# Recognition of a Parabacteroides WYL domain-containing protein by a nanobody

The target is a WYL domain-containing protein from Parabacteroides.

Target sequence: MNRIDTILEKERTNTDRIFLYLKEDRLMAFGYSAYFATWLFPELEVIRGSTSEGVKFVYIYFPAASLFSLSDRMTALVGDEYIEIIVPEKINSYREQFEAWMNNIKK

Starting nanobody, numbered sequentially along the chain: QLQLVESGGGLVQAGGSLRLSCTASGSTYLMGWFRQGPGKEREFVAVIIIRWGTTYYVDSVKGRFTISRDNAKNTLYLQMNSLKSEDTAVYYCAALRGGPTPRVYWGKGTRVTVSS

The two are predicted to dock like this:
Amino acid sequence: MNRIDTILEKERTNTDRIFLYLKEDRLMAFGYSAYFATWLFPELEVIRGSTSEGVKFVYIYFPAASLFSLSDRMTALVGDEYIEIIVPEKINSYREQFEAWMNNIKK
Amino acid sequence: QLQLVESGGGLVQAGGSLRLSCTASGSTYLMGWFRQGPGKEREFVAVIIIRWGTTYYVDSVKGRFTISRDNAKNTLYLQMNSLKSEDTAVYYCAALRGGPTPRVYWGKGTRVTVSS
């Protein structure tokens, strides 16, 4: 992934968005976006990866059909490089759980 | 409000072809097709992400159905080839208008009947 560092930097402080990227004909989410997506869609599997510098991260493959399910509940902004799903404040409570989970994975 | 008007449904023999159309009354960012067969839940068929031009299909229609869009006319198409009896359904156009308010818009549907 020739832009993974930019993606992971965006996820480092993400608290309120799901970012979906087109990669090799698949929709993908990374980091917090990936973790949060699995709470909305429990059937999704979180997959582990590492950068060439050894930075650990997680990702998922997002089913395109699920875009309509998300968009029926959450604002979707379709950009040039990614789709941005805005998570309402009242249901966005998973950031601290994600950070704790990621700290255990890094061990 | 966004209005979606489908057309092109009808009766066709197995192995035949139909082309469905869906015209949107305004701008959209995502458009797709769903279908609902007798006694079944509505299921995903195909979607196009308009800004990217990328398309996705349910496995059962890959290679037989093609989704496309005429951006100037705000019209979505579904070319259905090699039709099977299990493709019999009401086909619904779906669209995401975009903006701050989440809402998927649905057409009223067009009926496709495939006779064997």
């Amino acid at each position: 992934m020739n832009r993974i560092d930019t993606i992971l930097e965006k996820e480092r402080t993400n608290t309120d968005r799901i970012f979906l990227y087109l990669k090799e004909d698949r929709l993908m989410a990374f980091g917090y976006s990936a973790y949060f997506a699995t709470w909305l869609f429990p059937e999704l599997e979180v997959i582990r990866g590492s950068t060439s510098e050894g930075v650990k991260f997680v990702y998922i493959y997002f089913p395109a059909a699920s875009l309509f399910s998300l968009s029926d509940r959450m604002t979707a902004l379709v950009g040039d490089e990614y789709i941005e799903i805005i998570v309402p404040e009242k249901i966005n409570s998973y950031r601290e759980q994600f950070e704790a989970w990621m700290n255990n994975i890094k061990k | 409000q966004l209005q979606l008007v489908e057309s092109g449904g009808g009766l066709v023999q197995a192995g035949g072809s139909l082309r469905l159309s869906c015209t949107a009354s305004g701008s959209t960012y995502l458009m797709g097709w769903f279908r609902q067969g007798p006694g079944k839940e509505r299921e995903f068929v195909a979607v196009i992400i308009i800004r990217w031009g990328t398309t996705y299909y349910v496995d059962s229609v890959k290679g037989r159905f093609t989704i496309s869009r005429d951006n100037a006319k705000n019209t979505l198409y579904l070319q259905m080839n090699s039709l099977k009896s299990e493709d019999t359904a009401v086909y619904y156009c779906a669209a995401l208008r975009g903006g701050p308010t989440p809402r998927v818009y649905w057409g009223k549907g067009t009926r496709v009947t495939v006779s064997s």

All structures and outcomes here are computed predictions, not laboratory measurements.

## Around target F68 and L22

By the model's reckoning, the P100D+V104T candidate binds about as well as the starting design, which remains the baseline. Binder position 100 hydrogen-bonds to target T75 through its backbone, as either proline or aspartate. Binder V104 rests against target F68 and D72. Threonine, similar in shape, stays against F68 and adds hydrogen bonds to the F68 backbone and to D72, with no net benefit for the pair.

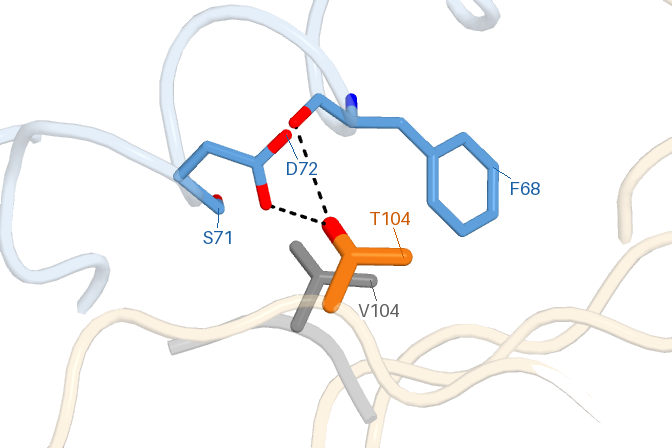
V104T beside target F68, S71 and D72, with the old side chain in gray, the new one in orange and target residues in blue. These views use one predicted model apiece and draw its polar contacts as dashes; only those that persist from model to model count as bonds in the text.

The T54S candidate is classed as neutral for predicted affinity. Threonine and serine both lie against target L22, so the methyl group that distinguishes them appears dispensable. The baseline keeps T54.

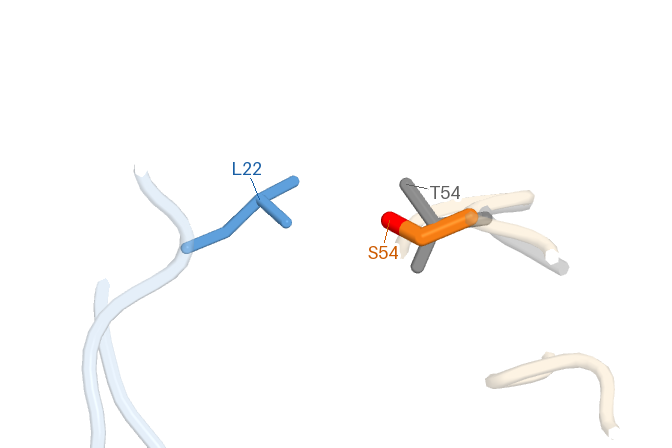
T54S beside target L22.

With M31A, predicted binding holds. Binder M31 only grazes target F68, as does alanine, which suggests that the long side chain offers the target little. Elsewhere, binder Y56 reaches target D25 and the backbone of binder V104 bonds to target D72, but the baseline is unchanged.

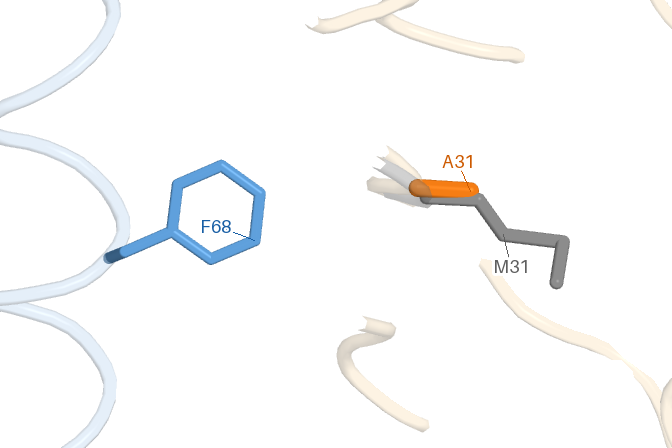
M31A near target F68.

## Binder positions 32, 52, 100 and 104

The model rates G32W+W52Y a far weaker binder than the baseline. Binder W52 normally sits among target L22, L27, Y82 and I83 and hydrogen-bonds to the backbone of target G79, while binder G32 just brushes target F68. The variant cannot be placed reliably on the target, so its contacts are unknown. Tyrosine may fill the tryptophan site poorly, a bulky residue 32 may crowd F68, or both.

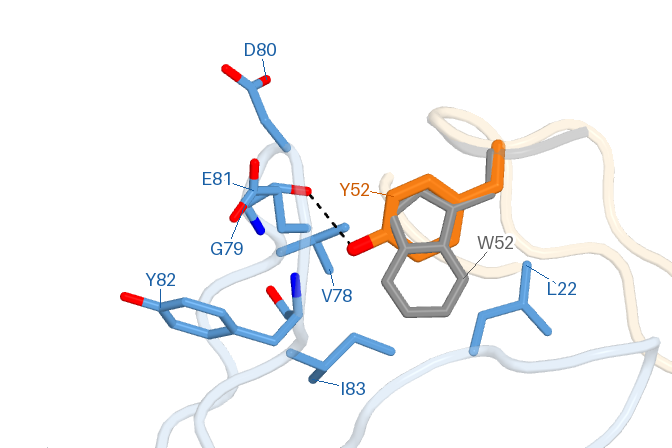
W52Y with target L22 and the stretch from V78 to I83.

W52S alone is classed as strongly affinity-reducing in the prediction. Again, no trustworthy arrangement of the complex emerges. Tryptophan combines a broad nonpolar face with a hydrogen-bond donor, and serine is presumably too small to cover the target's hydrophobic side chains. This single substitution shows how heavily the modelled interface depends on binder W52.

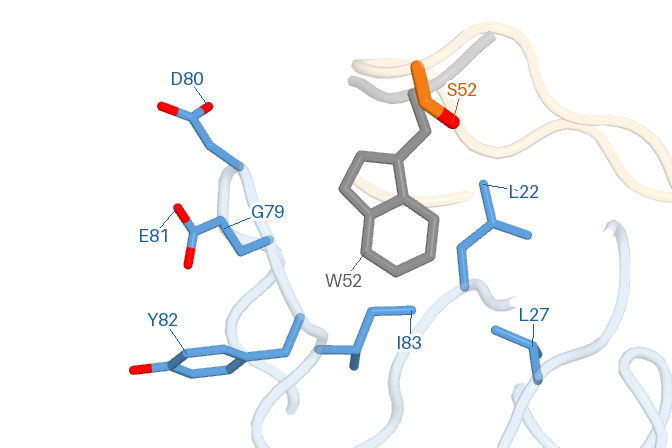
W52S laid onto the earlier design's pose, with target L22, L27 and G79 through I83.

For P100D on its own, computed binding is about the same. The backbone hydrogen bond from binder P100 to target T75 fades to a glancing contact with aspartate. Neither that bond nor the proline ring seems essential, and the baseline stands.

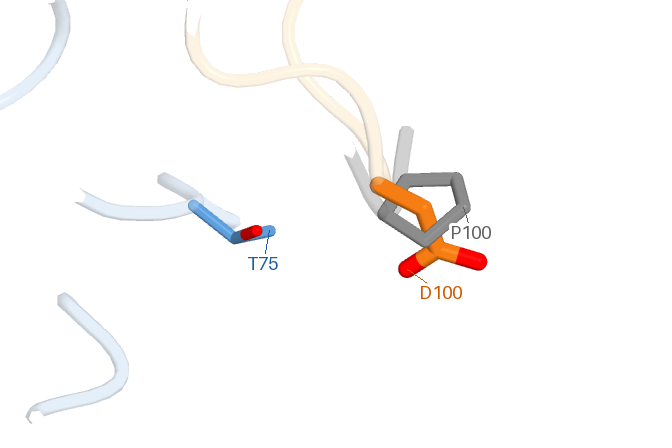
P100D beside target T75.

As modelled, G32A+V104I is a weaker binder than the baseline. Binder A32 presses on target F68, which glycine hardly reaches. Binder I104 keeps target F68 but exchanges target D72 for S71, and binder P102 loses target R73. Both substitutions add bulk around the same aromatic ring, so crowding is plausible, although neither can be blamed alone.

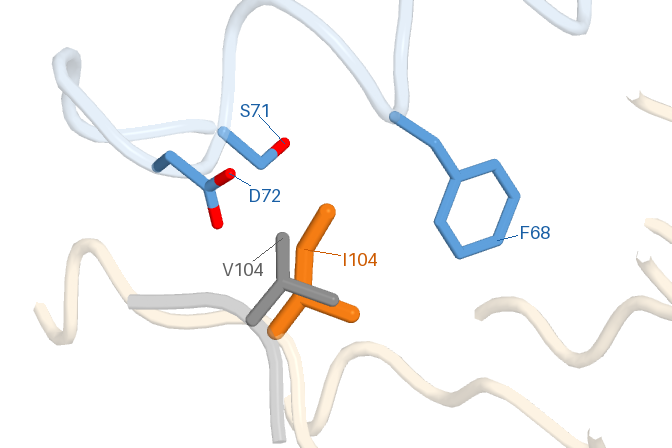
V104I with target F68, S71 and D72.

W52K+V104Y falls in the affinity-reducing class, by a large predicted margin. The model finds no dependable placement from which to read new contacts. Lysine puts a flexible, charged chain where tryptophan meets target L22, L27, Y82 and I83, and tyrosine is much larger than the valine beside target F68. Given W52S, losing tryptophan could be explanation enough, but V104Y may contribute.

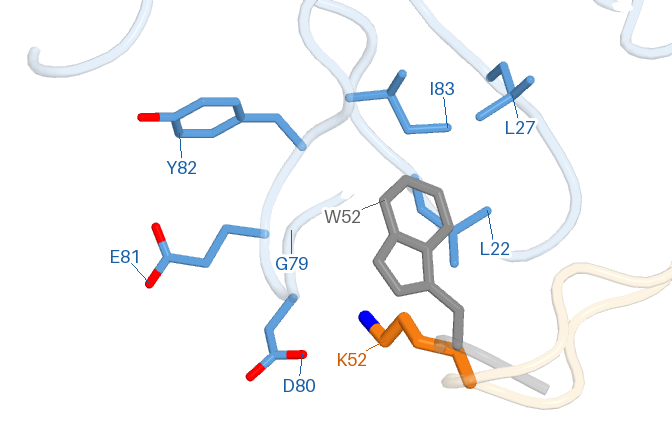
W52K with target L22, L27 and G79 through I83.

## The target strands at V78 and I83

With G98E, predicted binding improves greatly. Binder G98 makes only a faint contact with target A76, whereas glutamate lies against target V78 and hydrogen-bonds to its backbone. The neighboring binder G99 gains a backbone-to-backbone bond with A76, while one between binder R103 and target S71 is lost. The gain probably comes from fastening this binder loop along the target strand, whose backbone offers polar partners. G98E is carried forward as the new baseline.

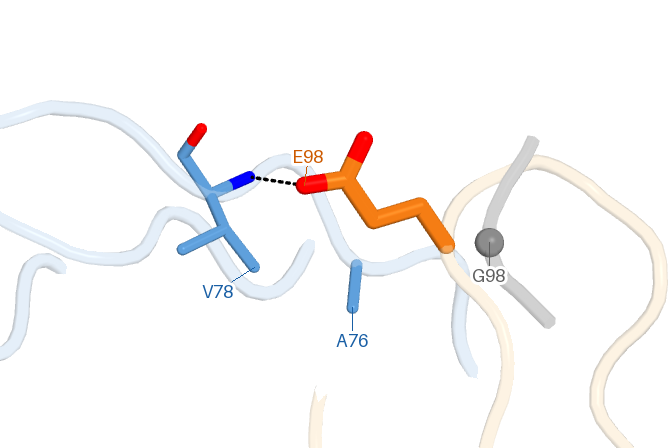
G98E beside target A76 and V78.

The model judges I49M+R103H a weaker binder than this baseline. Binder I49, which now nestles against target L27 and I83, becomes a methionine that only skims target A64 and I83. Binder position 103 is marginal either way, with arginine brushing target S71 and D72 and histidine only D72. Losing the snug fit of a branched side chain is the likelier cause, but the pair does not isolate it.

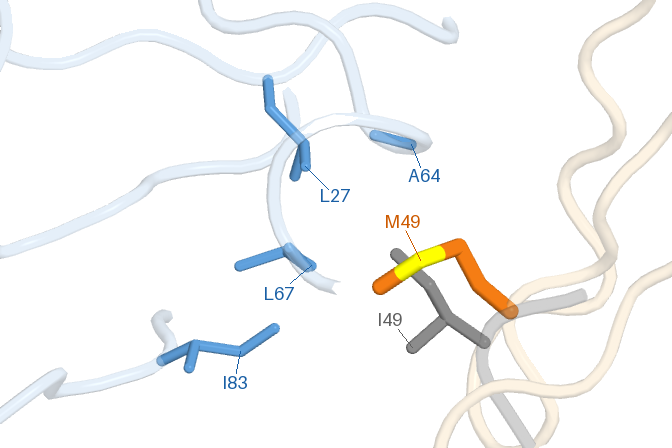
I49M among target L27, A64, L67 and I83.

E98A+P100D is classed as sharply reducing predicted affinity. Alanine at binder position 98 has no stable contact with the target, so the hold on target V78 disappears, along with the bond from binder G99 to target A76. Backbone bonds from binder R103 and V104 to target S71 and D72 form but do not compensate. Binder position 100 stays only loosely in touch with target T75. Since P100D alone is neutral in the starting design, the evidence points to the missing glutamate.

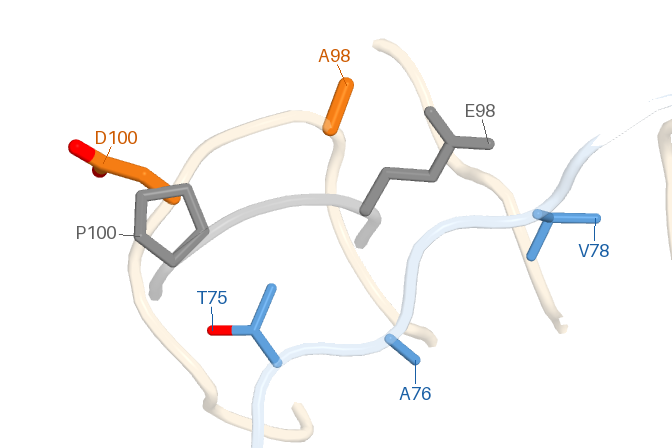
E98A+P100D with target T75, A76 and V78.

## The target's helical face and its neighboring strands

By the model's estimate, V47E+Y56N binds far more weakly than the baseline. Binder V47 lies against target F68, but glutamate moves to target A64 and A65 and hydrogen-bonds to the A65 backbone. Binder Y56 covers A64, which the shorter asparagine scarcely reaches. The new bond apparently cannot repay the lost nonpolar contacts and the likely cost of placing a charge on a hydrophobic surface. Neither substitution is kept.

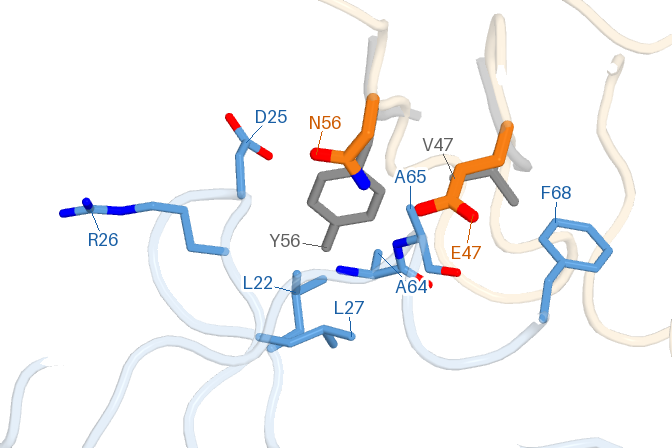
V47E+Y56N with target L22, D25, R26, L27, A64, A65 and F68.

For T54A+L96A, predicted binding improves by a wide margin. Binder T54 has only a slight contact with target L22 in this baseline, and alanine settles against it. Binder L96 touches target L67, F68 and S71, while alanine merely grazes S71. Other binder residues gain contacts, however: Y29 with target S71, V47 with target A64, and I49 with target L67.

Trimming the side chains may let the two surfaces seat more closely, though the share of each substitution is unresolved. Both join G98E in the baseline.

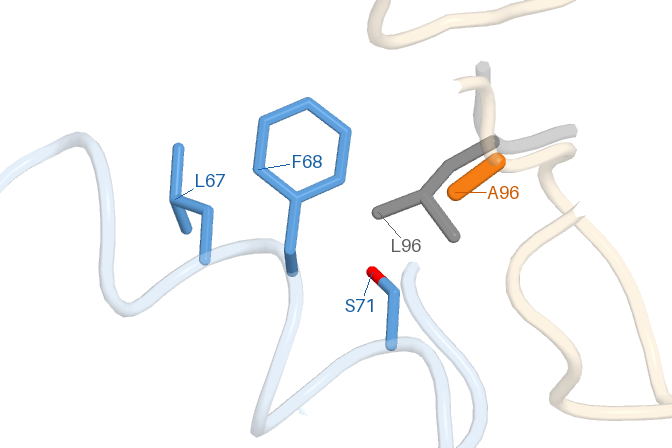
L96A beside target L67, F68 and S71.

The prediction classes W52L+A94I as affinity-reducing. Leucine at binder position 52 keeps target L22 and reaches target V78, but gives up target L27, Y82 and I83 and the hydrogen bond to G79. Binder position 94 meets target F68 as either alanine or isoleucine. Nearby, binder Y29 and Y56 gain contacts while binder V47, I49 and R51 lose some. Hydrophobicity alone seems not to replace tryptophan's ring and donor, although added bulk at F68 may also matter.

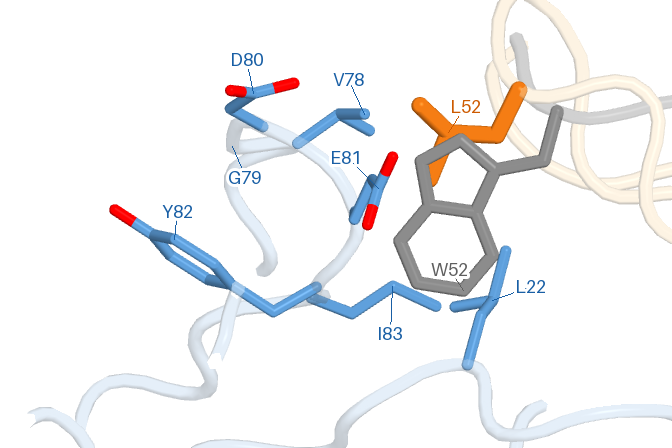
W52L with target L22 and the stretch from V78 to I83.

With L30K+P100A, computed binding worsens greatly. Lysine preserves the contacts of binder L30 with target L67 and F68, and adds hydrogen bonds to the L67 backbone and target S71. Binder Y29, however, loses both its packing and its hydrogen bond with S71, and binder V47 loses target A64. Alanine at binder position 100 lets go of the backbone bond to target T75. Because that position tolerates aspartate in the starting design, the likelier problem is a partly buried lysine charge that also displaces Y29.

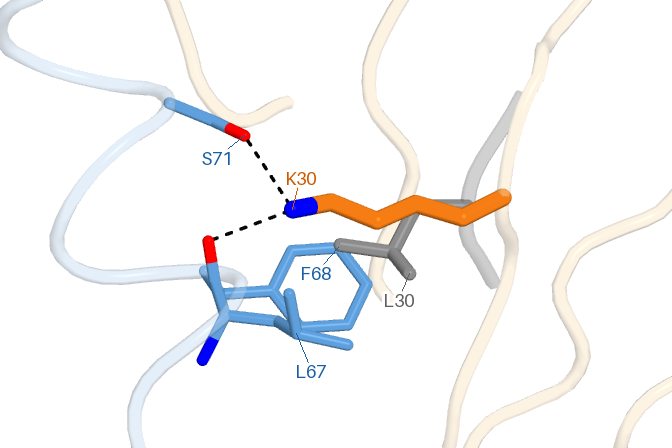
L30K beside target L67, F68 and S71.

The model expects A95I+E98I to be a weaker binder than the baseline. Binder position 95 hardly touches target F68 with either side chain, so the contacts say little about its role. Isoleucine at binder position 98 finds no lasting partner in place of glutamate's hold on target V78, and binder G99 loses its bonds to target T75 and A76. This echoes E98A and suggests that the loop needs a polar anchor.

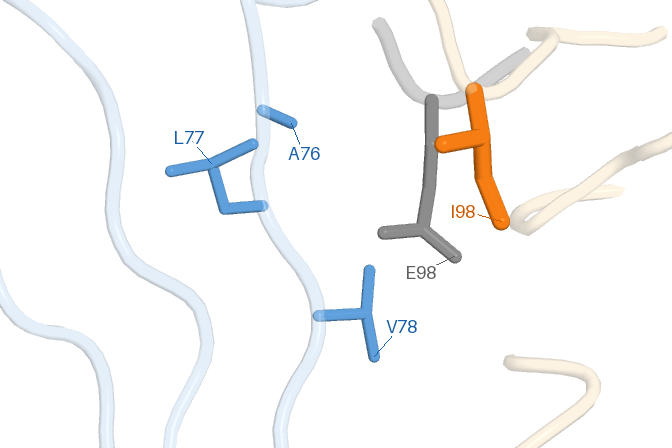
E98I beside target A76, L77 and V78.

## The interface as a whole

The best design in the series is T54A+L96A+G98E, predicted to bind far better than the start, with a confidently modelled interface.

Final sequence: QLQLVESGGGLVQAGGSLRLSCTASGSTYLMGWFRQGPGKEREFVAVIIIRWGATYYVDSVKGRFTISRDNAKNTLYLQMNSLKSEDTAVYYCAAAREGPTPRVYWGKGTRVTVSS

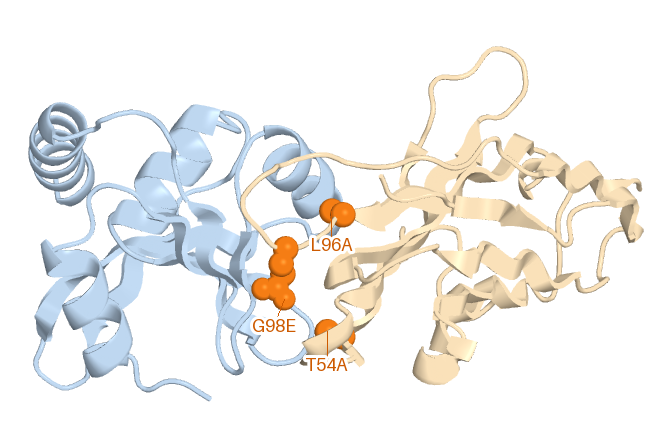
The final complex, with the target in pale blue, the binder in pale orange and the side chains of T54A+L96A+G98E as orange spheres.

The predictions favor tryptophan at binder position 52, spanning target L22, L27, Y82 and I83 and bonding to the backbone of G79. Beside it, binder R51 bonds to the backbone of target V78 and forms a salt bridge with target D80, though no candidate tests its importance. They also favor glutamate at binder position 98, which holds V78 while binder G99 pairs with the backbone of target A76.

Over the hydrophobic surface around target L67 and F68, the preferred binder has nonpolar side chains of modest size: L30, V47, I49, A94 and V104. It stays small at positions 32, 54 and 96, with the alanines at 54 and 96 supported only as a pair. Binder positions 31 and 100 appear more permissive.

The predictions argue against replacing binder W52 or E98 and, on the evidence of paired substitutions, against charges at binder positions 30 and 47 or extra bulk around target F68. New hydrogen bonds on that hydrophobic face do not appear to make up for a poorer fit.